User: What is the target?

Model: It is UhpA, a bacterial transcriptional regulatory protein. The site is a patch of helices, strand and loops that mixes charged and hydrophobic side chains.

User: Here are the sequences.

Target: MSAGGDAGSAGPGGRTGGTGVAAAGETEARRIRLLVADDEHLIRGALVALLGLEPDIEVVATAENGRIAIEQAAEHLPDVCLLDLEMPEADGLEAAARILAAHSTRVVIVTRHARPGVLRRALASKVSGFVPKSTPAEELADVIRTVAAGKRYVDPEIAATALSAERCPLTERELDVVRHSRSTLSVQQIADRLHLAPGTVRNYLSSAMTKLDAASRHEAAERAWEQGWI

Starting nanobody: QVQLVESGGGLVQPGGSLRLSCVDSRSDPDIIFRNWYRQAPGKERELVAALTIFGRTKYADSVKGRFTISRDNAKNTVYLQMRDLKPEDTAVYYCNLFFSDPWTPSPWGQGTQVTVSS

Structure prediction before any mutation:
């Protein structure tokens, strides 16, 4: 359940932070509990160090992949999960979906690059924030504060890239088959994995190739990948 | 109902300047950035400039150093100051708002034409 936004308390460009310095005997504001997940050790360490300098943010857990992020979120119950999109075991969107289904935490996705269709699907999700990995730590801290307060934030360049996404002409079944066509799997192997007859797989491939104006299943898969539909 | 009204476009010679304005009829704490897009004939709409709720500005590489986005909160007006205009800047310019609430559609204005020709 998202808490109702506290509308109208900050002007444009304003910051929603706690008081700067507490005097002895004053009540200190609760810190935002943050999980940081990124498969690159040096990047993860830098994020922990830089975000840990913020007086109102506490990094309570780290993860090197999506599976560990899901486990750490369940154990530590952070206010915000900062997840790299491109992680092994479970990517950041898959990890976000599982975390959001189980907990009342908020998720910010950080991405180095993303294909337009991937960003469009991500923006349709319950994820609360989307920023480039190149985002300066100071701006990232502001995003974390915004998301922790119950608001959604999307970097303008990510929003613009998602708007450029072409609508996918393939059905969900055609996409399933095309995803498996990026590998060296035979039609029979694809059919076995999807629990379909081989003739049905061939029909989906033929339909996808026609819709994408592709001369082969591999060309169809490559075009779908470039668009971010798979 | 949100309505965006762009103005300030027109015909200008290369090297000239224009200031575009966009009046949004409200102050809304759920707006997380305000921006300008442009669309040249036969081209996709592209982001030109954005002003975030943190007061940060972002610009397309093609306009950096020549264009400036700003806002007058008292007038609920977003500006795009364009200097050193080039023929490739010819396009319809649109302002746009993006909201934190995913159920609030991001509105588009009608656009204002900017034409740069000698």
């Amino acid at each position: 359940m998202s808490a109702g936004g506290d509308a109208g308390s900050a002007g444009p460009g304003g910051r929603t932070g706690g008081t700067g310095v507490a005097a002895a005997g004053e009540t200190e504001a609760r810190r935002i509990r943050l999980l940081v997940a990124d498969d690159e050790h040096l990047i993860r360490g830098a994020l922990v160090a830089l975000l840990g300098l913020e007086p109102d943010i506490e990094v309570v857990a780290t993860a090197e992949n999506g599976r560990i992020a899901i486990e750490q979120a369940a154990e530590h119950l952070p206010d915000v999960c900062l997840l790299d999109l491109e992680m092994p075991e479970a990517d950041g969107l898959e990890a976000a979906a599982r975390i959001l289904a189980a907990h009342s935490t908020r998720v910010v996705i950080v991405t180095r690059h993303a294909r337009p269709g991937v960003l469009r699907r991500a923006l349709a999700s319950k994820v609360s924030g989307f920023v480039p990995k190149s985002t300066p730590a100071e701006e990232l801290a502001d995003v974390i504060r915004t998301v922790a307060a119950g608001k959604r934030y999307v970097d303008p360049e990510i929003a613009a890239t998602a708007l450029s996404a072409e609508r996918c002409p393939l059905t969900e079944r055609e996409l399933d088959v095309v995803r498996h066509s990026r590998s060296t799997l035979s039609v029979q192997q694809i059919a076995d994995r999807l629990h379909l007859a081989p003739g049905t797989v061939r029909n989906y491939l033929s339909s996808a190739m026609t819709k994408l104006d592709a001369a082969s299943r591999h060309e169809a898969a490559e075009r779908a990948w470039e668009q971010g539909w798979i | 109902q949100v309505q965006l009204v762009e103005s300030g476009g027109g015909l200008v010679q290369p090297g000239g300047s224009l200031r575009l304005s966009c009046v949004d009829s409200r102050s809304d704490p759920d707006i997380i950035f305000r921006n300008w897009y442009r669309q040249a004939p036969g081209k996709e709409r592209e982001l030109v400039a954005a002003l975030t709720i943190f007061g940060r500005t972002k610009y397309a590489d093609s306009v950096k150093g020549r264009f400036t986005i700003s806002r007058d909160n008292a007038k609920n007006t977003v500006y795009l100051q364009m200097r050193d205009l080039k023929p490739e800047d010819t396009a319809v310019y649109y302002c746009n708002l993006f909201f934190s609430d995913p159920w609030t559609p991001s509105p588009w204005g009608q656009g204002t034409q900017v034409t740069v020709s000698s």

How should I read the results?

Model: All structures and binding outcomes here come from computation, not measurement. Numbering is sequential along each chain, with no antibody scheme. Residues numbered 120 or above are the target's, and the lower ones discussed are the nanobody's. Each design is built on the running best and compared with it.

User: What does Ile53→Val/Phe54→Ile do?

Model: It ranks worse, so the start remains the running best. In CDR2, Ile53 only grazes target Thr146, while Phe54 rests against Asp142, Val143 and Tyr153. The variant has no reliable pose. Smaller side chains may leave this surface poorly covered, but the two effects cannot be separated.

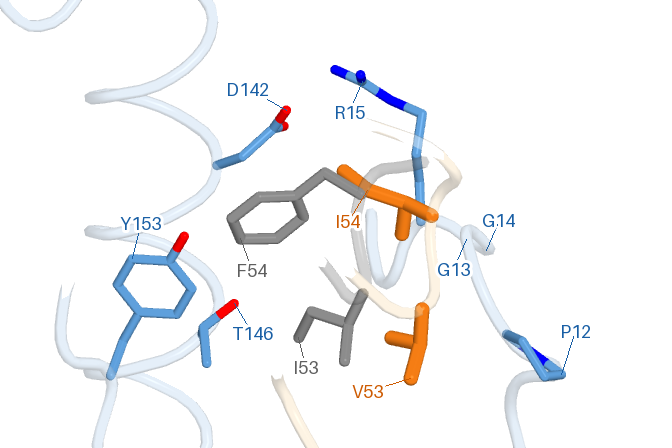
Ile53→Val/Phe54→Ile laid onto the earlier pose near Asp142, Thr146 and Tyr153, with old side chains gray, new ones orange and target residues blue. Throughout, dashed lines are the polar contacts of just the one model drawn; the description keeps to bonds found in a majority of the models.

User: And Ser100→Glu/Trp103→Phe?

Model: Predicted binding is stronger, and this becomes the running best. In CDR3, Ser100 touches target Arg152; glutamate keeps that contact and adds a salt bridge to Lys151. Trp103 has no steady partner, whereas phenylalanine meets Arg120, Leu123, Ala124 and Leu163, a largely hydrophobic surface suited to a nonpolar ring. The pose also shifts, bringing Pro102 to Leu123 and costing Arg56 its salt bridge with Glu138. Either substitution could be responsible.

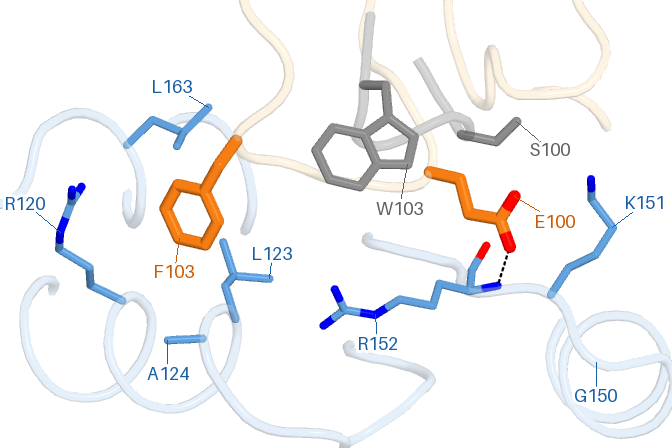
Ser100→Glu/Trp103→Phe with target Leu123, Lys151, Arg152 and Leu163.

User: What about Arg56→Lys?

Model: The design ranks far worse and is dropped. Arg56, in CDR2, lies against target Glu139 and forms a salt bridge with Asp142. With lysine, the model cannot place the nanobody with confidence. The charge is retained, so arginine's reach and broader hydrogen-bonding group may matter in this background.

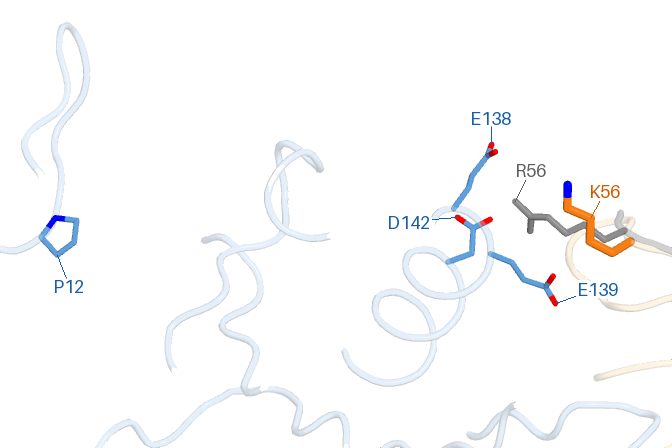
Arg56→Lys with target Glu138, Glu139 and Asp142.

User: How does Phe33→His fare?

Model: It is far more likely to bind, by the model, and is carried forward. Phe33, in CDR1, contacts target Pro156 and Ala159. Histidine gives up Ala159, stays against Pro156 and hydrogen-bonds to the backbone of Val154. A ring that can also satisfy a polar backbone group probably explains the gain.

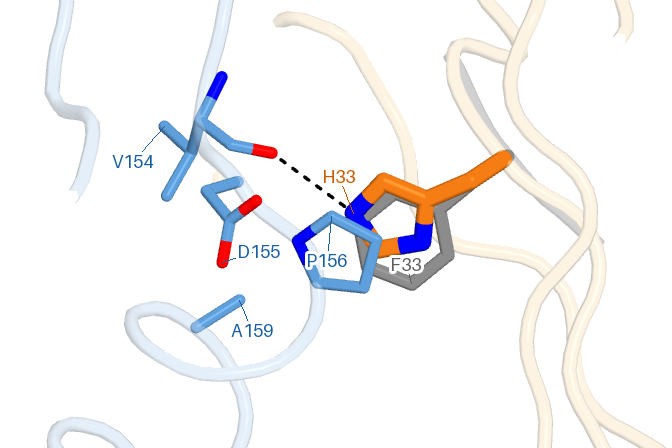
Phe33→His with target Val154, Pro156 and Ala159.

User: What happens with Phe54→Tyr?

Model: Predicted binding is much weaker, so phenylalanine stays. Its ring sits among target Asp142, Val143, Thr146 and Tyr153, and the tyrosine variant finds no dependable pose. The only addition is a hydroxyl, which may be crowded or buried without a partner.

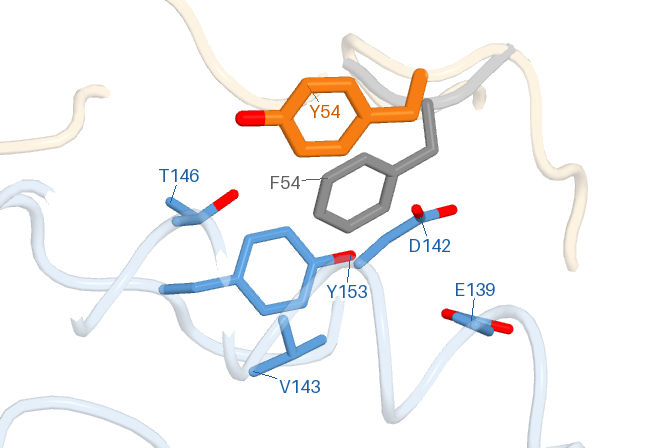
Phe54→Tyr laid onto the earlier pose beside target Asp142, Val143, Thr146 and Tyr153.

User: And Arg56→Lys, now with His33 present?

Model: It ranks about the same, and arginine is kept. Arg56 contacts target Glu138 and Glu139 and pairs with Asp142, while lysine merely brushes Glu139. Elsewhere, His33 gains Tyr153 and Ile32 loses Val154. Perhaps His33 anchors the nanobody well enough to make the salt bridge dispensable, which would explain why the same substitution behaves differently here.

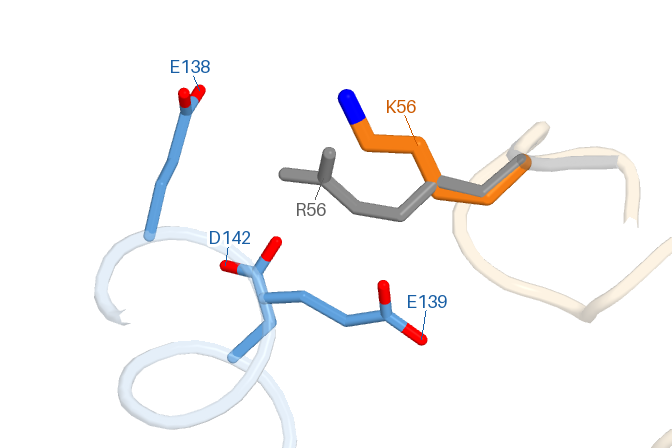
Arg56→Lys beside target Glu138, Glu139 and Asp142.

User: What comes of Ile32→Asp/His33→Phe/Arg56→His?

Model: This ranks far worse and is set aside. The running best has Ile32, in CDR1, against target Tyr153 and Val154, along with the His33 backbone bond and the Arg56 salt bridge. The variant's placement is uncertain. Aspartate seems ill suited to those hydrophobic neighbors, but all three positions change together.

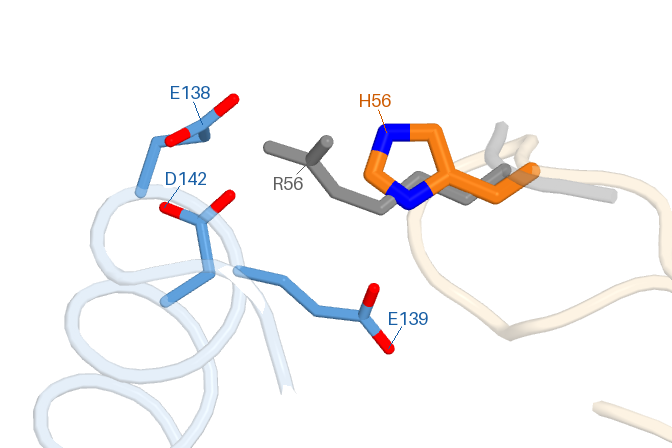
Arg56→His, one of this design's substitutions, with target Glu138, Glu139 and Asp142.

User: And just His33→Phe/Arg56→His?

Model: Predicted binding is again much weaker, leaving the running best unchanged. Phe33 touches target Pro156 and Ala159 but cannot bond to the Val154 backbone. His56 contacts Glu139 and replaces the Asp142 salt bridge with a hydrogen bond, and Ile53 loses Tyr153. The earlier single substitution at 33 makes the missing backbone bond a likely cause, though His56 may contribute.

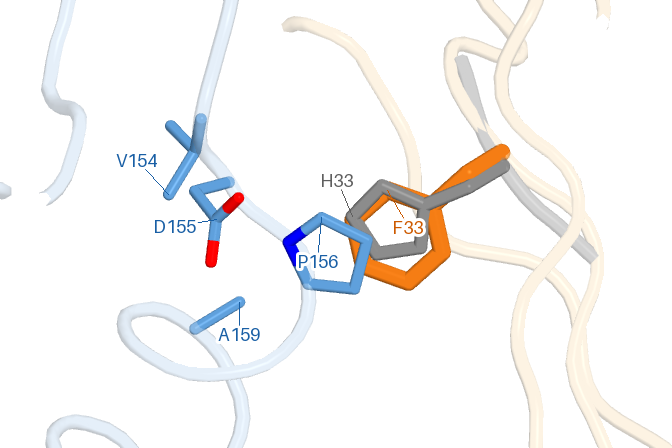
His33→Phe, one of this design's substitutions, with target Val154, Pro156 and Ala159.

User: How about Ile32→Thr/Phe103→Trp?

Model: The model rates it less likely to bind, and neither substitution is kept. Thr32 loses isoleucine's contacts with target Tyr153 and Val154, only skimming Arg152. Trp103 retains Leu163 but exchanges Leu123 and Ala124 for Arg120 and Ala162. Nearby, His33 gains a hydrogen bond to Tyr153, while Thr52 loses Pro156. Poorer hydrophobic fit at either substituted position could explain the decline.

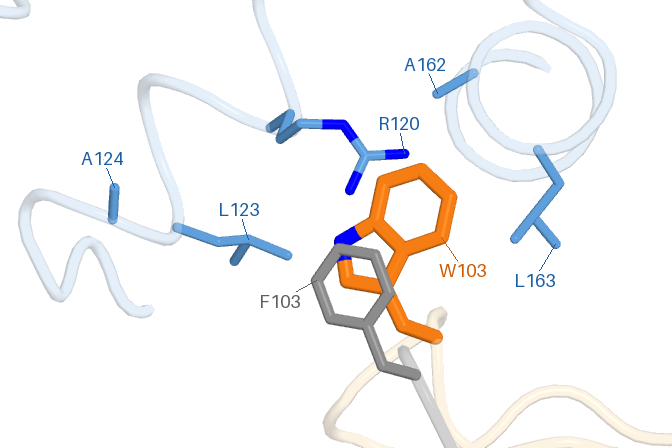
Phe103→Trp, one of this design's substitutions, with target Arg120, Leu123, Ala124, Ala162 and Leu163.

User: What does Phe54→Tyr/Glu100→Ile do?

Model: It ranks far worse and is discarded. Phe54 covers the surface around target Val143 and Tyr153, and Glu100 now lies along Lys151 and Arg152, hydrogen-bonding to the latter's backbone. No trustworthy pose emerges for the variant. Tyr54 alone causes a large predicted loss, so this says little about isoleucine.

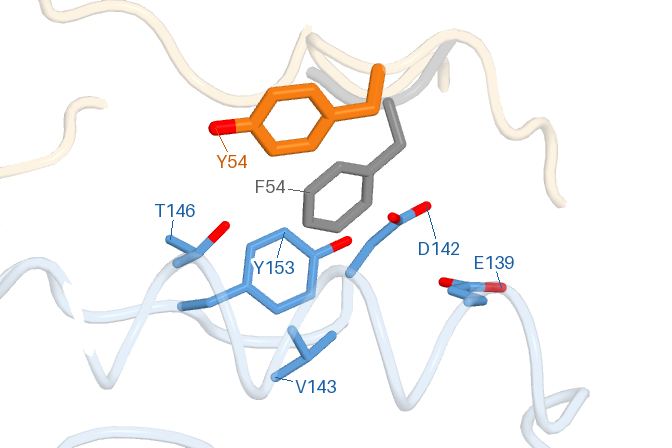
Phe54→Tyr, one of this design's substitutions, laid onto the earlier pose near target Asp142, Val143 and Tyr153.

User: And His33→Gln/Thr52→Ser/Phe98→Tyr?

Model: By the model it is far less likely to bind, so the running best stands. His33 and CDR2's Thr52 both touch target Pro156, while CDR3's Phe98 meets Val154, Ala159 and Leu163. The variant does not settle into a clear position. Losing a ring, removing a methyl or adding a hydroxyl could each disturb this nonpolar patch.

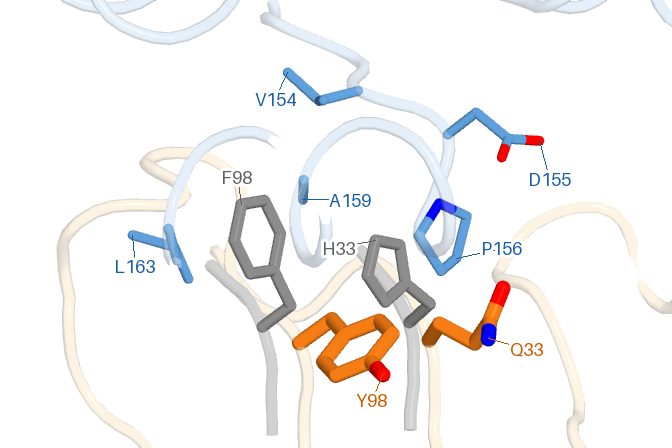
His33→Gln/Phe98→Tyr, part of this design, with target Val154, Pro156, Ala159 and Leu163.

User: What about Glu100→Ser alone?

Model: Predicted binding is essentially unchanged, and glutamate stays. Serine still touches target Arg152, without the backbone bond or the Lys151 contact. Pro102 and Phe103 also lose Leu123, and Phe98 loses Leu163. The contacts do not explain why this costs so little. It suggests that Phe103 supplies more of the earlier paired gain, although the background now differs.

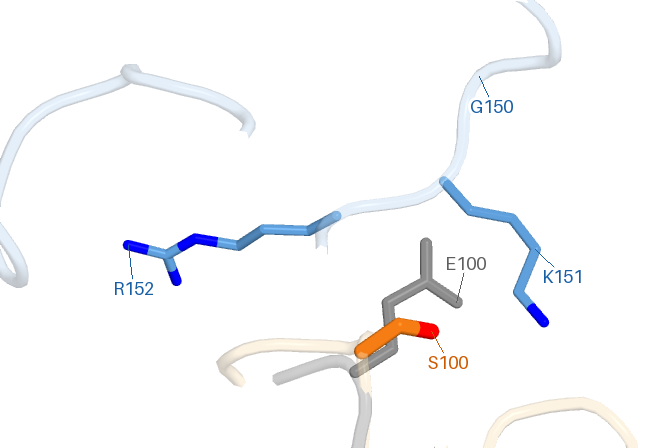
Glu100→Ser with target Gly150, Lys151 and Arg152.

User: How does Thr52→Met/Arg56→Gln do?

Model: It ranks far worse and is not kept. Thr52 sits against target Pro156, and Arg56 pairs with Asp142; the variant's binding mode is unresolved. Since Lys56 is tolerated without that salt bridge, crowding by methionine is plausible, but so is the loss of positive charge.

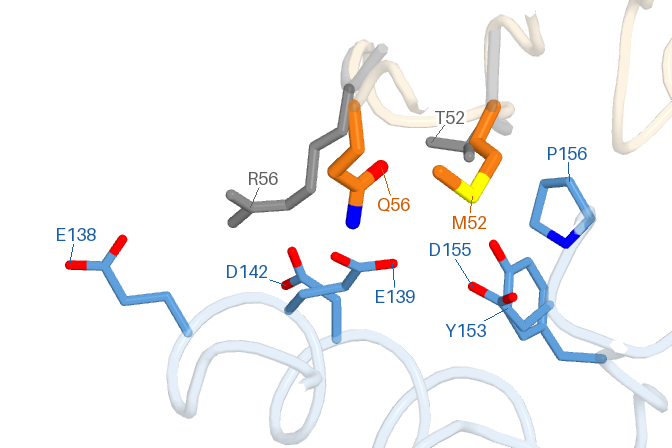
Thr52→Met/Arg56→Gln laid onto the earlier pose near target Glu139, Asp142 and Pro156.

User: And Ile53→Met?

Model: This ranks better and becomes the running best. Isoleucine touches target Tyr153, and methionine keeps that contact while reaching Thr146. Its longer, flexible nonpolar chain probably covers this surface more fully.

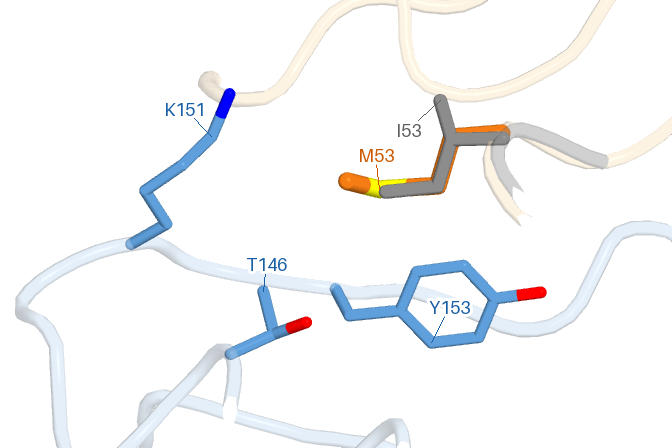
Ile53→Met with target Thr146, Lys151 and Tyr153.

User: What happens with Arg56→Met?

Model: Predicted binding is weaker, so arginine remains. Methionine loses the salt bridge to target Asp142 and makes only glancing contact with Glu139, while Phe98 loses Leu163. Lysine also lacks the bridge yet is tolerated alongside His33, so the likely problem is having neither positive charge nor a hydrogen-bond donor beside these acids.

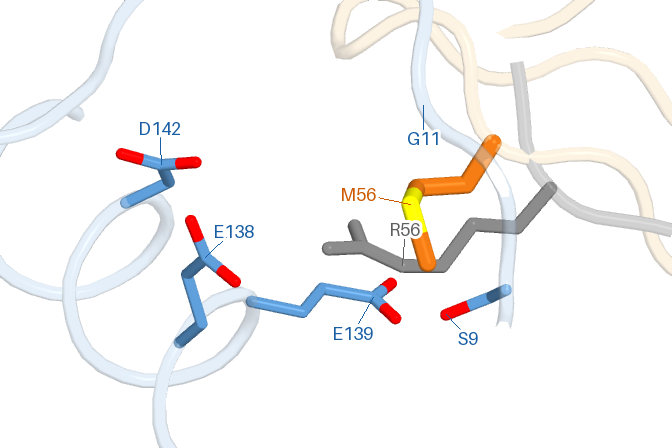
Arg56→Met with target Glu138, Glu139 and Asp142.

User: And Arg56→Tyr/Pro102→Gly/Pro105→Phe?

Model: It is more likely to bind, by the model, and all three are carried forward. Tyr56 lies against target Glu138 and Glu139 and hydrogen-bonds to Asp142 in place of the salt bridge. In CDR3, Gly102 gives up proline's contacts with Leu123 and Arg152, while Phe105 reaches Ala159 and Leu163, where proline has no steady contact. Phe103 gains Phe130 and Arg152 but loses Ala124. Removing the prolines may let the loop spread its rings over hydrophobic surface, though no substitution's share is isolated.

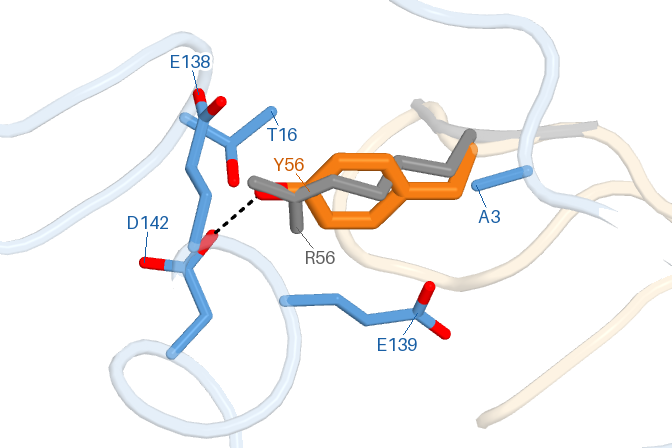
Arg56→Tyr, one of this design's substitutions, near target Glu138, Glu139 and Asp142, with the old binder laid onto the new pose.

User: Which design is best overall?

Model: That one, which ranks far better than the start and has a confidently predicted interface. It carries Phe33→His/Ile53→Met/Arg56→Tyr/Ser100→Glu/Pro102→Gly/Trp103→Phe/Pro105→Phe.

Final nanobody: QVQLVESGGGLVQPGGSLRLSCVDSRSDPDIIHRNWYRQAPGKERELVAALTMFGYTKYADSVKGRFTISRDNAKNTVYLQMRDLKPEDTAVYYCNLFFEDGFTFSPWGQGTQVTVSS

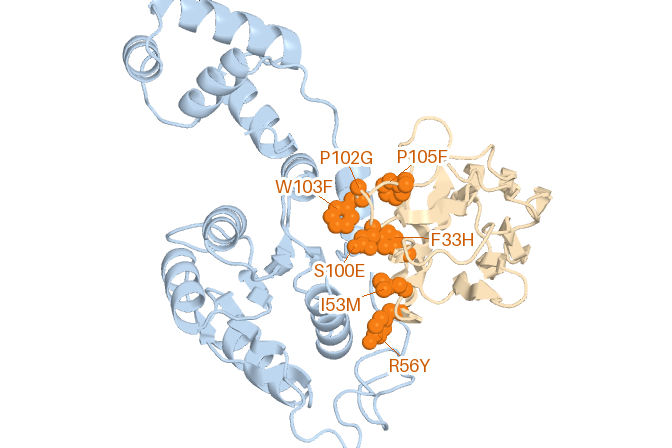
The whole final complex, with the target pale blue, the nanobody pale orange and side chains that differ from the start as orange spheres.

User: What does this target want from a binder?

Model: The predictions favor a broad nonpolar contact with well-placed polar partners. The clearest single gains come from His33, bonding to the target's Val154 backbone beside Pro156, and Met53, against Tyr153. Phe54 suits the surface around Val143 and Thr146. The best design also places Ile32 against Tyr153, and Phe98, Phe103 and Phe105 across the region of Leu123, Phe130, Val154, Ala159 and Leu163. Framework Tyr37 and Leu47 cover Ala160.

Near the target's acids, the predictions favor a positive or hydrogen-bonding side chain at 56: arginine, lysine alongside His33, or tyrosine with the CDR3 changes. Lys58 pairs with Glu139 and Asp155, though it is never varied, and position 100 accepts glutamate or serine.

They argue against tyrosine at 54, methionine at 56 and returning to phenylalanine at 33. Polar residues at 32 and replacements for Thr52 also look unfavorable, but that evidence comes only from combined substitutions.